The site on this DUF1858 domain-containing protein from Bacillota asks an antibody to cover exposed nonpolar side chains while accommodating the polar groups among them. Its mostly helical surface sets phenylalanine, valine and methionine beside asparagine, threonine and several charged residues, which are costly to bury without a partner.

Target sequence: MSEKIIDIKDSVYQICSSYPEIMNILSDMGFTDITKPGMLNTVGRFMTLDKGARLKKLNLDELIDKLNNHGFQIIRR

Starting antibody Fv: VH: QVQLQQSGPELVRPGVSVKISCKGSGHTFTISLSHWVRQSHVKSLEWIGVIFLEDGGTNYNQRFKGKATMTVDKSSSTAYLELARLTSEDSAIYYCSRAEVSDDGFTDYWGQGTTLTVSS VL: DIMLTQSPLSLPVSLGDQASISCRSSQGLLFINGDTLLEWYLQKPGQSPKLLIYKASNRYSGVPDRFSGSGSGTDFILKISRVEAEDLGVYYCFQDKDIPYTFGGGTKLEIK

A model of the two together, with the target as the first chain:
């Protein structure tokens, strides 16, 4: 079994391009902006999980825990 | 109607630089992207690039790297486009367009355009 | 670069006619999230462009329902069910799937 790895500094665009299933997880957690016109492909290139969580007033630790529960390892380099 | 406010028309000689401004309403709670687009008779609409107002991050059309430089002043909700080493081929109307997202939805609005004429 | 080819270049109509404007993309515009990243803009004489349709088929806020967008993959159509005088101008398709983002060459809707 391969483990799916996300660097916490990766952009949302990079993360969703590598692992498209994450988009549903992010949307369910309140990152609904990625469904808006041009947002993932434009805003997502500038956005990270921590920045997005701050701007949307979402709990970053809860988001990381949910990604972990879906088989993603979040690393800090 | 509500529009972005762009700086006035420019008539300049070849070889100089010009800096165009695009001022929004000053909303501090929205995710905001400013696009720059130019319109000429020859090439119609060309996308120059996009800048993220939050941190000044940019993506350029490769064709305009070295020609165009985008910056922001986040505190005034103003985006800037600087154009260097102007030639007559740079004569066009330059638009800023802003895409903003909030919990209530999505807005797309454009400035009135800035006419740049590069004379001989 | 993704090229967008519009046809016709000029579309003369009478008021009340149905109008159809085509946009063909050199590459598919379907993005990984299931969205088709194709927009339609109208530029009325002397004005800046205004958004009509996003994600190929969604009307932007305030756009009359006589405007409809359709298509997927590489072939897209904007339809106007009953042309009104305020609809005259140049229509552009636009893609924001890949950088650089690109516009079509435009279709001028004008009175016969």
């Amino acid at each position: 079994m391969s483990e799916k790895i996300i660097d916490i500094k990766d952009s949302v665009y990079q993360i969703c391009s590598s692992y498209p299933e994450i988009m549903n997880i992010l949307s369910d957690m309140g990152f609904t902006d990625i469904t808006k016109p041009g947002m993932l492909n434009t805003v997502g290139r500038f956005m990270t999980l921590d920045k997005g969580a701050r701007l949307k007033k979402l709990n970053l630790d809860e988001l990381i825990d949910k990604l972990n529960n879906h088989g993603f390892q979040i690393i800090r380099r | 109607q509500v529009q972005l406010q762009q700086s006035g028309p420019e008539l300049v000689r070849p070889g100089v630089s010009v800096k165009i401004s695009c001022k929004g309403s000053g909303h501090t709670f929205t995710i905001s992207l400013s696009h720059w687009v130019r319109q000429s008779h020859v090439k119609s609409l060309e996308w120059i690039g996009v800048i993220f107002l939050e941190d000044g991050g940019t993506n350029y059309n490769q064709r305009f790297k070295g020609k165009a430089t985008m910056t922001v002043d986040k505190s005034s909700s103003t985006a800037y486009l600087e154009l260097a080493r102007l030639t007559s081929e740079d004569s066009a109307i330059y638009y800023c367009s802003r895409a903003e997202v909030s919990d209530d939805g999505f807005t797309d609005y454009w400035g009135q355009g800035t006419t740049l004429t590069v004379s001989s | 670069d993704i090229m967008l080819t519009q046809s016709p270049l000029s579309l003369p109509v009478s008021l009340g006619d149905q109008a159809s404007i085509s946009c063909r993309s050199s590459q598919g515009l379907l993005f990984i999230n299931g969205d088709t990243l194709l927009e339609w803009y109208l530029q009325k004489p002397g004005q800046s462009p205004k958004l009509l349709i996003y994600k190929a088929s969604n009307r932007y806020s305030g756009v009359p329902d006589r405007f409809s967008g359709s298509g997927s993959g590489t072939d897209f159509i904007l339809k106007i069910s009953r042309v009104e005088a305020e609809d005259l101008g140049v229509y552009y398709c636009f893609q924001d799937k890949d950088i650089p983002y690109t516009f079509g060459g435009g279709t001028k809707l004008e009175i016969k």

Numbering is sequential along each chain. Binder residues are marked VH or VL, and unmarked residues belong to the target. All structures and outcomes here are a structural model's predictions, plausible but not confirmed by measurement. Each variant is built on and compared with the working design, the best one so far.

## Variant 1: VH position 52

Changing VH phenylalanine 52 to tyrosine lowers predicted affinity. The original ring rests against the target's Phe46 and Met47. An added hydroxyl may be poorly suited to those nonpolar neighbours, though the variant has no reliable modelled structure to confirm this.

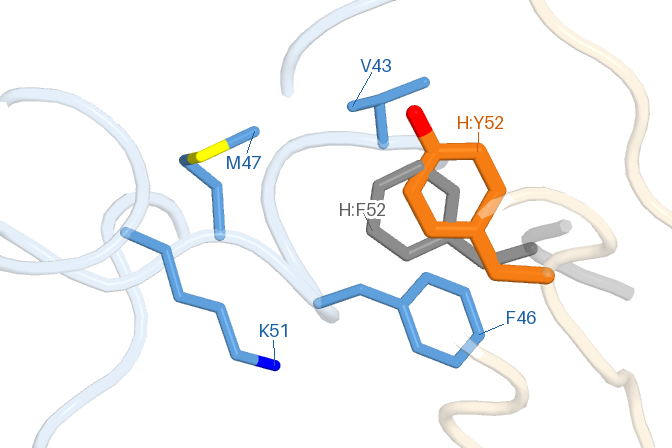
VH phenylalanine 52 (gray) to tyrosine (orange), with target residues Val43, Phe46, Met47 and Lys51 in blue. Throughout, dashed lines are the polar contacts of just the one model drawn; the text counts only contacts that most of the models share.

## Variant 2: VL position 101

With VL tyrosine 101 changed to aspartate, the antibody is predicted to bind more weakly. The tyrosine hydrogen-bonds to Thr42 and the backbone of Asn41. Aspartate is probably too short to reach them, although its placement is uncertain.

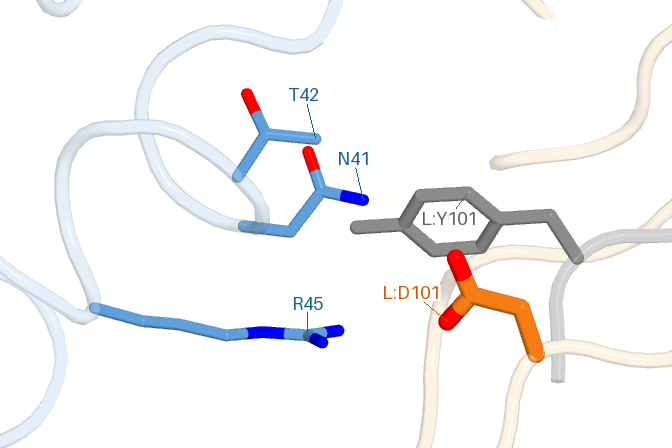
VL tyrosine 101 to aspartate, beside target Asn41, Thr42 and Arg45.

## Variant 3: VL position 35

Editing VL aspartate 35 to histidine gives lower predicted affinity. The aspartate has no consistent contact with the target, and the edited complex cannot be modelled with confidence, so the contacts leave this loss unexplained.

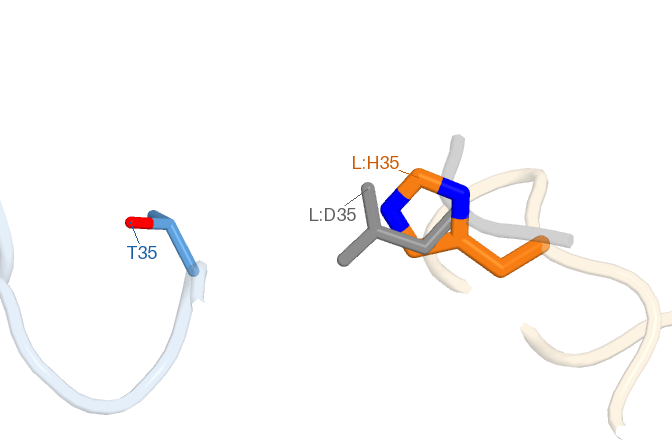
VL aspartate 35 to histidine, shown with target Thr35.

## Variant 4: VH position 57

The edit is VH glycine 57 to arginine, and predicted affinity is far lower. Glycine only grazes Phe46. No dependable arrangement emerges for arginine, but a long, positive side chain could crowd the loop or be repelled by the target's Lys51.

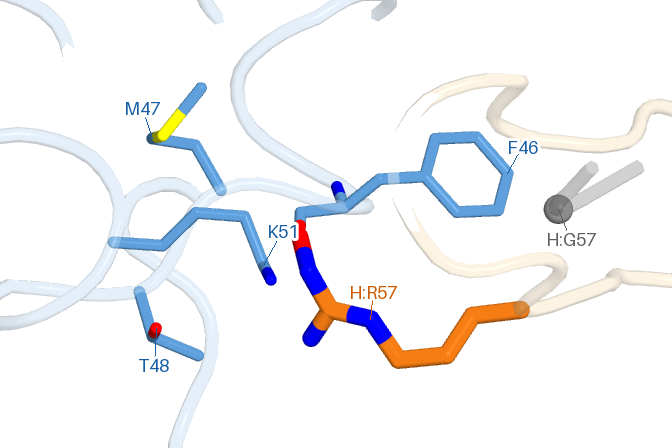
VH glycine 57 to arginine, with target Phe46, Met47, Thr48 and Lys51.

## Variant 5: VL position 37

Changing VL leucine 37 to proline yields a variant predicted to bind more weakly. Leucine lies against Asn41, whereas the proline's position is unresolved. Proline restricts the backbone and lacks an amide hydrogen, so it may distort the loop as well as give up that contact.

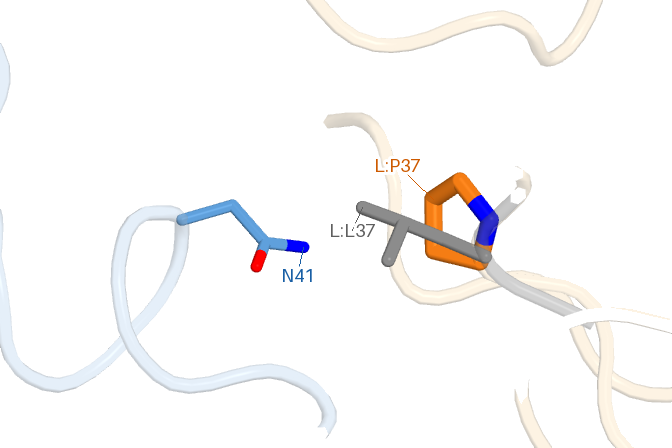
VL leucine 37 to proline, next to target Asn41.

## Variant 6: VH position 59 and VL position 101

This variant combines VH asparagine 59 to isoleucine with VL tyrosine 101 to tryptophan, and predicted affinity is about the same. Isoleucine keeps the contact with Phe46 and adds Arg45. Tryptophan leans on Thr42 but loses tyrosine's hydrogen bonds to that residue and the Asn41 backbone. New packing may offset lost bonding, though the two effects cannot be separated. The starting antibody remains the working design.

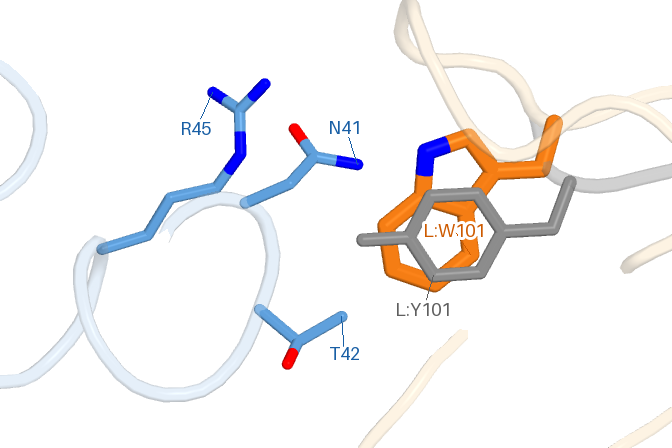
VL tyrosine 101 to tryptophan, with target Asn41, Thr42 and Arg45.

## Variant 7: VH position 99

With VH alanine 99 changed to lysine, the antibody is predicted to bind more tightly. Alanine just brushes Met39, and lysine finds no lasting partner on the target. Elsewhere, VL Tyr101 gains packing against Thr42. The benefit may be indirect, since the lysine's own contacts do not explain it. VH Lys99 joins the working design.

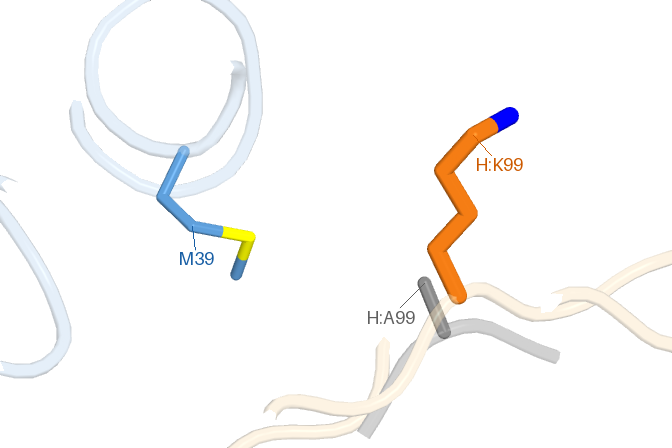
VH alanine 99 to lysine, shown with target Met39.

## Variant 8: VH position 58

Editing VH threonine 58 to alanine leaves predicted affinity essentially unchanged. Either residue only skims Phe46, suggesting that this side chain contributes little directly. VH Val50 gains contact with Thr42, and VL Tyr101 trades packing on Thr42 for a hydrogen bond. The edit is not kept.

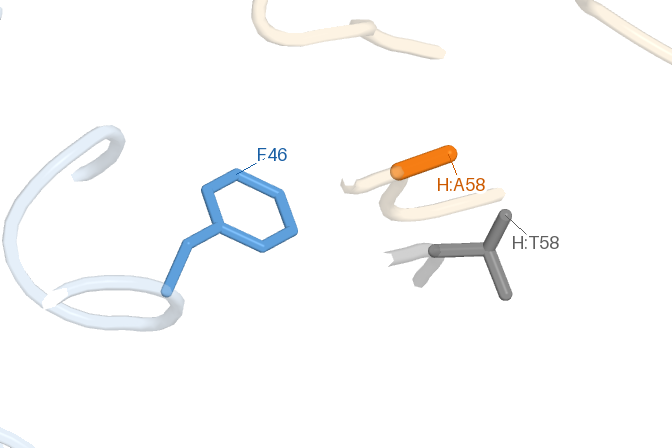
VH threonine 58 to alanine, near target Phe46.

## Variant 9: VL position 96

After the edit of VL aspartate 96 to histidine, predicted affinity is lower. In the working design, aspartate hydrogen-bonds to Asn41 through both backbone and side chain. Histidine retains only the backbone bond, apparently giving up an interaction without supplying a replacement.

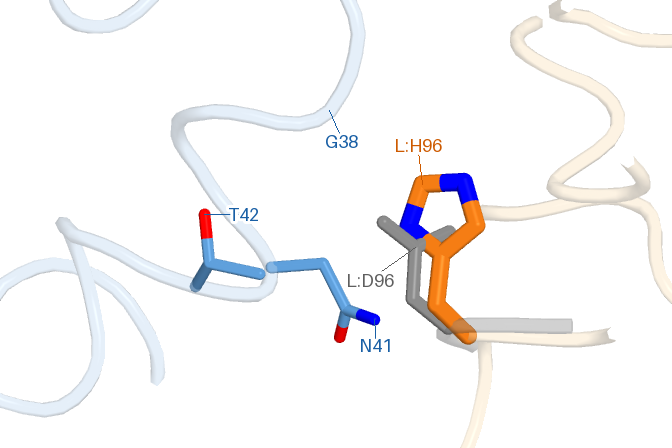
VL aspartate 96 to histidine, with target Gly38, Asn41 and Thr42.

## Variant 10: VL position 37

The variant with VL leucine 37 changed to glutamine is predicted to bind more weakly. Leucine's packing against Asn41 gives way to glancing contact with Gly38 and Asn41. Together with the proline result, this suggests that leucine's shape matters here, and that a polar target residue need not favor a polar neighbour.

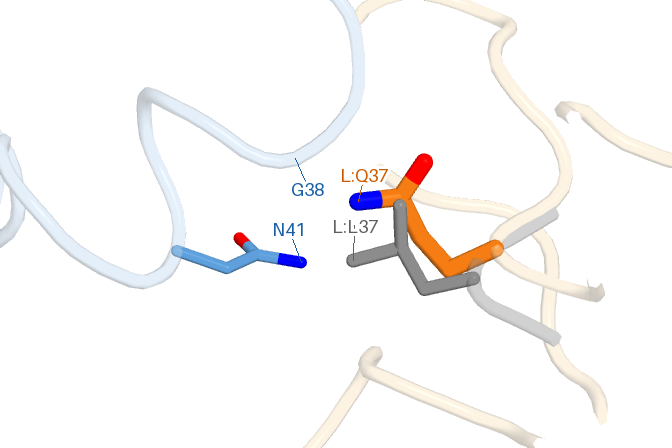
VL leucine 37 to glutamine, beside target Gly38 and Asn41.

## Variant 11: VL position 98

Changing VL aspartate 98 to tryptophan makes predicted affinity far lower. Aspartate meets Arg45 only lightly, but opposite charges attract without close packing. Losing that attraction and adding a bulky ring could both hurt, though the new geometry is too uncertain to tell.

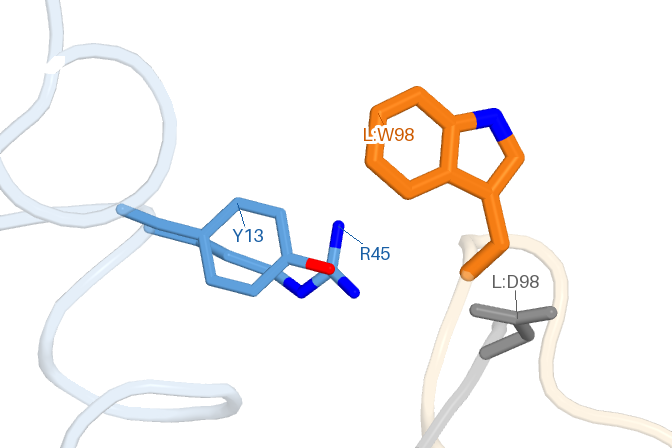
VL aspartate 98 to tryptophan, with target Tyr13 and Arg45.

## Variant 12: VH position 58

Here the edit is VH threonine 58 to isoleucine, and predicted affinity stays about level. Contact with Phe46 remains marginal. The shifts around Thr42 seen with alanine recur, and VL Asn33 gains contact with Leu40, without evident benefit. The working design keeps threonine.

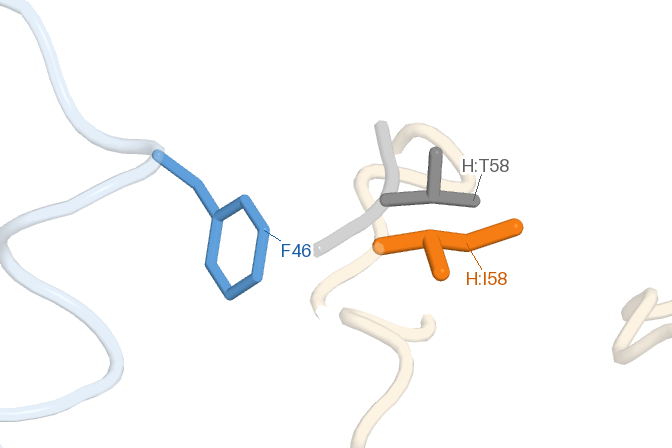
VH threonine 58 to isoleucine, near target Phe46.

## Variant 13: VH position 58 and VL position 96

Pairing VH threonine 58 to methionine with VL aspartate 96 to leucine gives higher predicted affinity. Methionine, like threonine, scarcely reaches Phe46. Leucine gives up aspartate's hydrogen bonds to Asn41 and settles against Gly38, while the backbone of VL Lys97 now bonds to Asn41. VH Phe52 gains contact with Leu55, and VH Leu33 loses contact with Thr42.

Glycine leaves backbone exposed for a nonpolar side chain to cover, so leucine may offer compensation that histidine does not. Neither edit is tested alone, however, and the credit belongs to the pair. Both are carried forward.

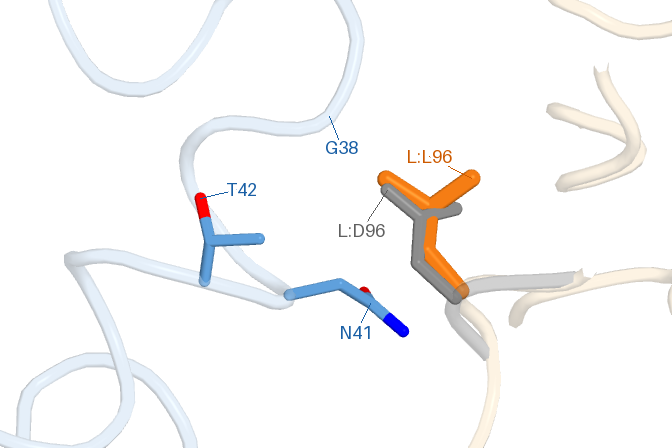
VL aspartate 96 to leucine, with target Gly38, Asn41 and Thr42.

## Variant 14: VL position 31

With VL phenylalanine 31 changed to asparagine, the design is predicted to bind more tightly. The ring's packing against Tyr13, Leu40 and Asn41 is replaced by a hydrogen bond to Asn41. Nearby, VL Ile32 gains Cys16 and loses Pro20, while VL Asn33 loses Met23. Satisfying the target's amide may be worth more here than broad aromatic contact. The working design takes up VL Asn31.

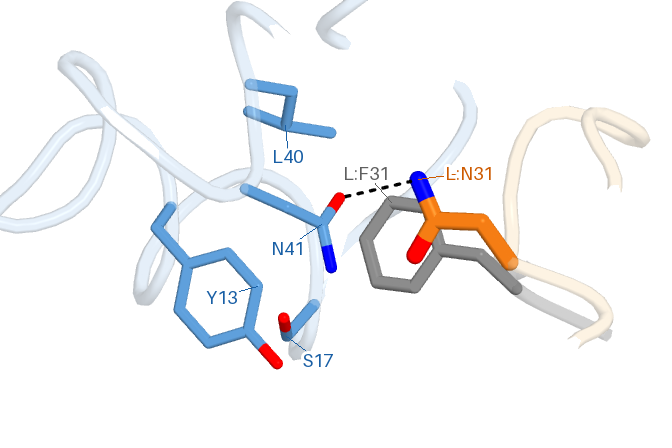
VL phenylalanine 31 to asparagine, among target Tyr13, Ser17, Leu40 and Asn41.

## Variant 15: VH position 106 and VL position 37

The edits are VH phenylalanine 106 to isoleucine and VL leucine 37 to phenylalanine, and the result is predicted to bind far more weakly. Beforehand, VH Phe106 rests on the target's Pro37 and VL Leu37 on Asn41. Neither replacement can be placed reliably. Removing one ring may leave a gap and adding the other may cause crowding, but either edit could dominate. Neither is kept.

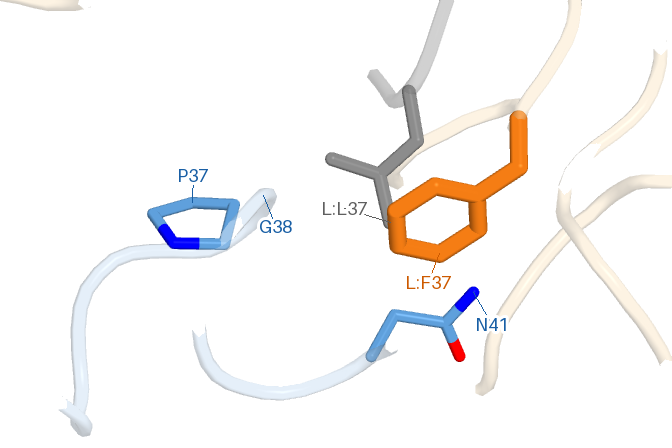
VL leucine 37 to phenylalanine, with target Pro37, Gly38 and Asn41.

## The resulting design

The best design overall is variant 14: VH: QVQLQQSGPELVRPGVSVKISCKGSGHTFTISLSHWVRQSHVKSLEWIGVIFLEDGGMNYNQRFKGKATMTVDKSSSTAYLELARLTSEDSAIYYCSRKEVSDDGFTDYWGQGTTLTVSS VL: DIMLTQSPLSLPVSLGDQASISCRSSQGLLNINGDTLLEWYLQKPGQSPKLLIYKASNRYSGVPDRFSGSGSGTDFILKISRVEAEDLGVYYCFQLKDIPYTFGGGTKLEIK

It carries VH Met58, VH Lys99, VL Asn31 and VL Leu96. Its predicted affinity is far higher than the starting antibody's, and its interface is modelled with moderate confidence.

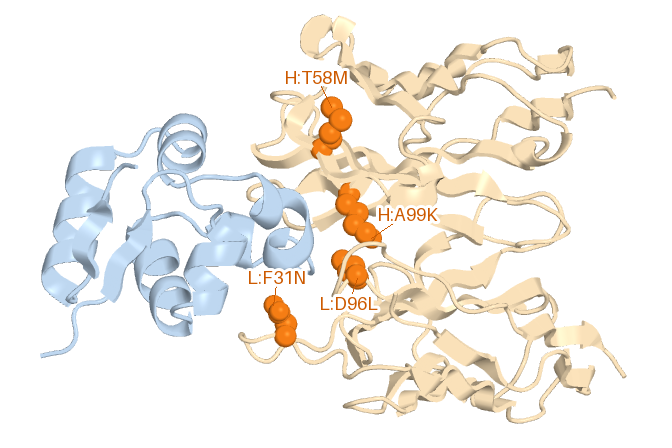
The whole final complex, with the target pale blue, the binder pale orange and side chains that differ from the start as orange spheres.

## What this target wants

The predictions favor nonpolar cover for Met39, Val43, Phe46 and Met47, supplied by VH Ile31, Leu33, Phe52 and Val101. The target's Pro37 sits against the aromatic VH Phe106 and VL Tyr54. Acidic side chains complement the basic residues, with salt bridges from VH Asp55 to Lys51 and VL Asp98 to Arg45. Several of these positions are never varied, so their roles rest on modelled contacts alone.

Around Asn41, the predictions favor hydrogen-bond partners flanked by aliphatic packing. The small amide of VL Asn31, the backbone of VL Lys97 and the hydroxyl of VL Tyr101 provide the bonds, while VL Leu37 and VL Leu96 cover Asn41 and Gly38. Support for VL Leu96 comes only in combination with VH Met58, at a position that otherwise appears tolerant. Lysine is preferred to alanine at VH 99 despite having no steady target contact.

The edits to avoid, on these predictions, are above all arginine at VH 57, tryptophan at VL 98, and VH Ile106 paired with VL Phe37. Predicted affinity also falls with tyrosine at VH 52, aspartate at VL 101, histidine at VL 35 or VL 96, and proline or glutamine at VL 37.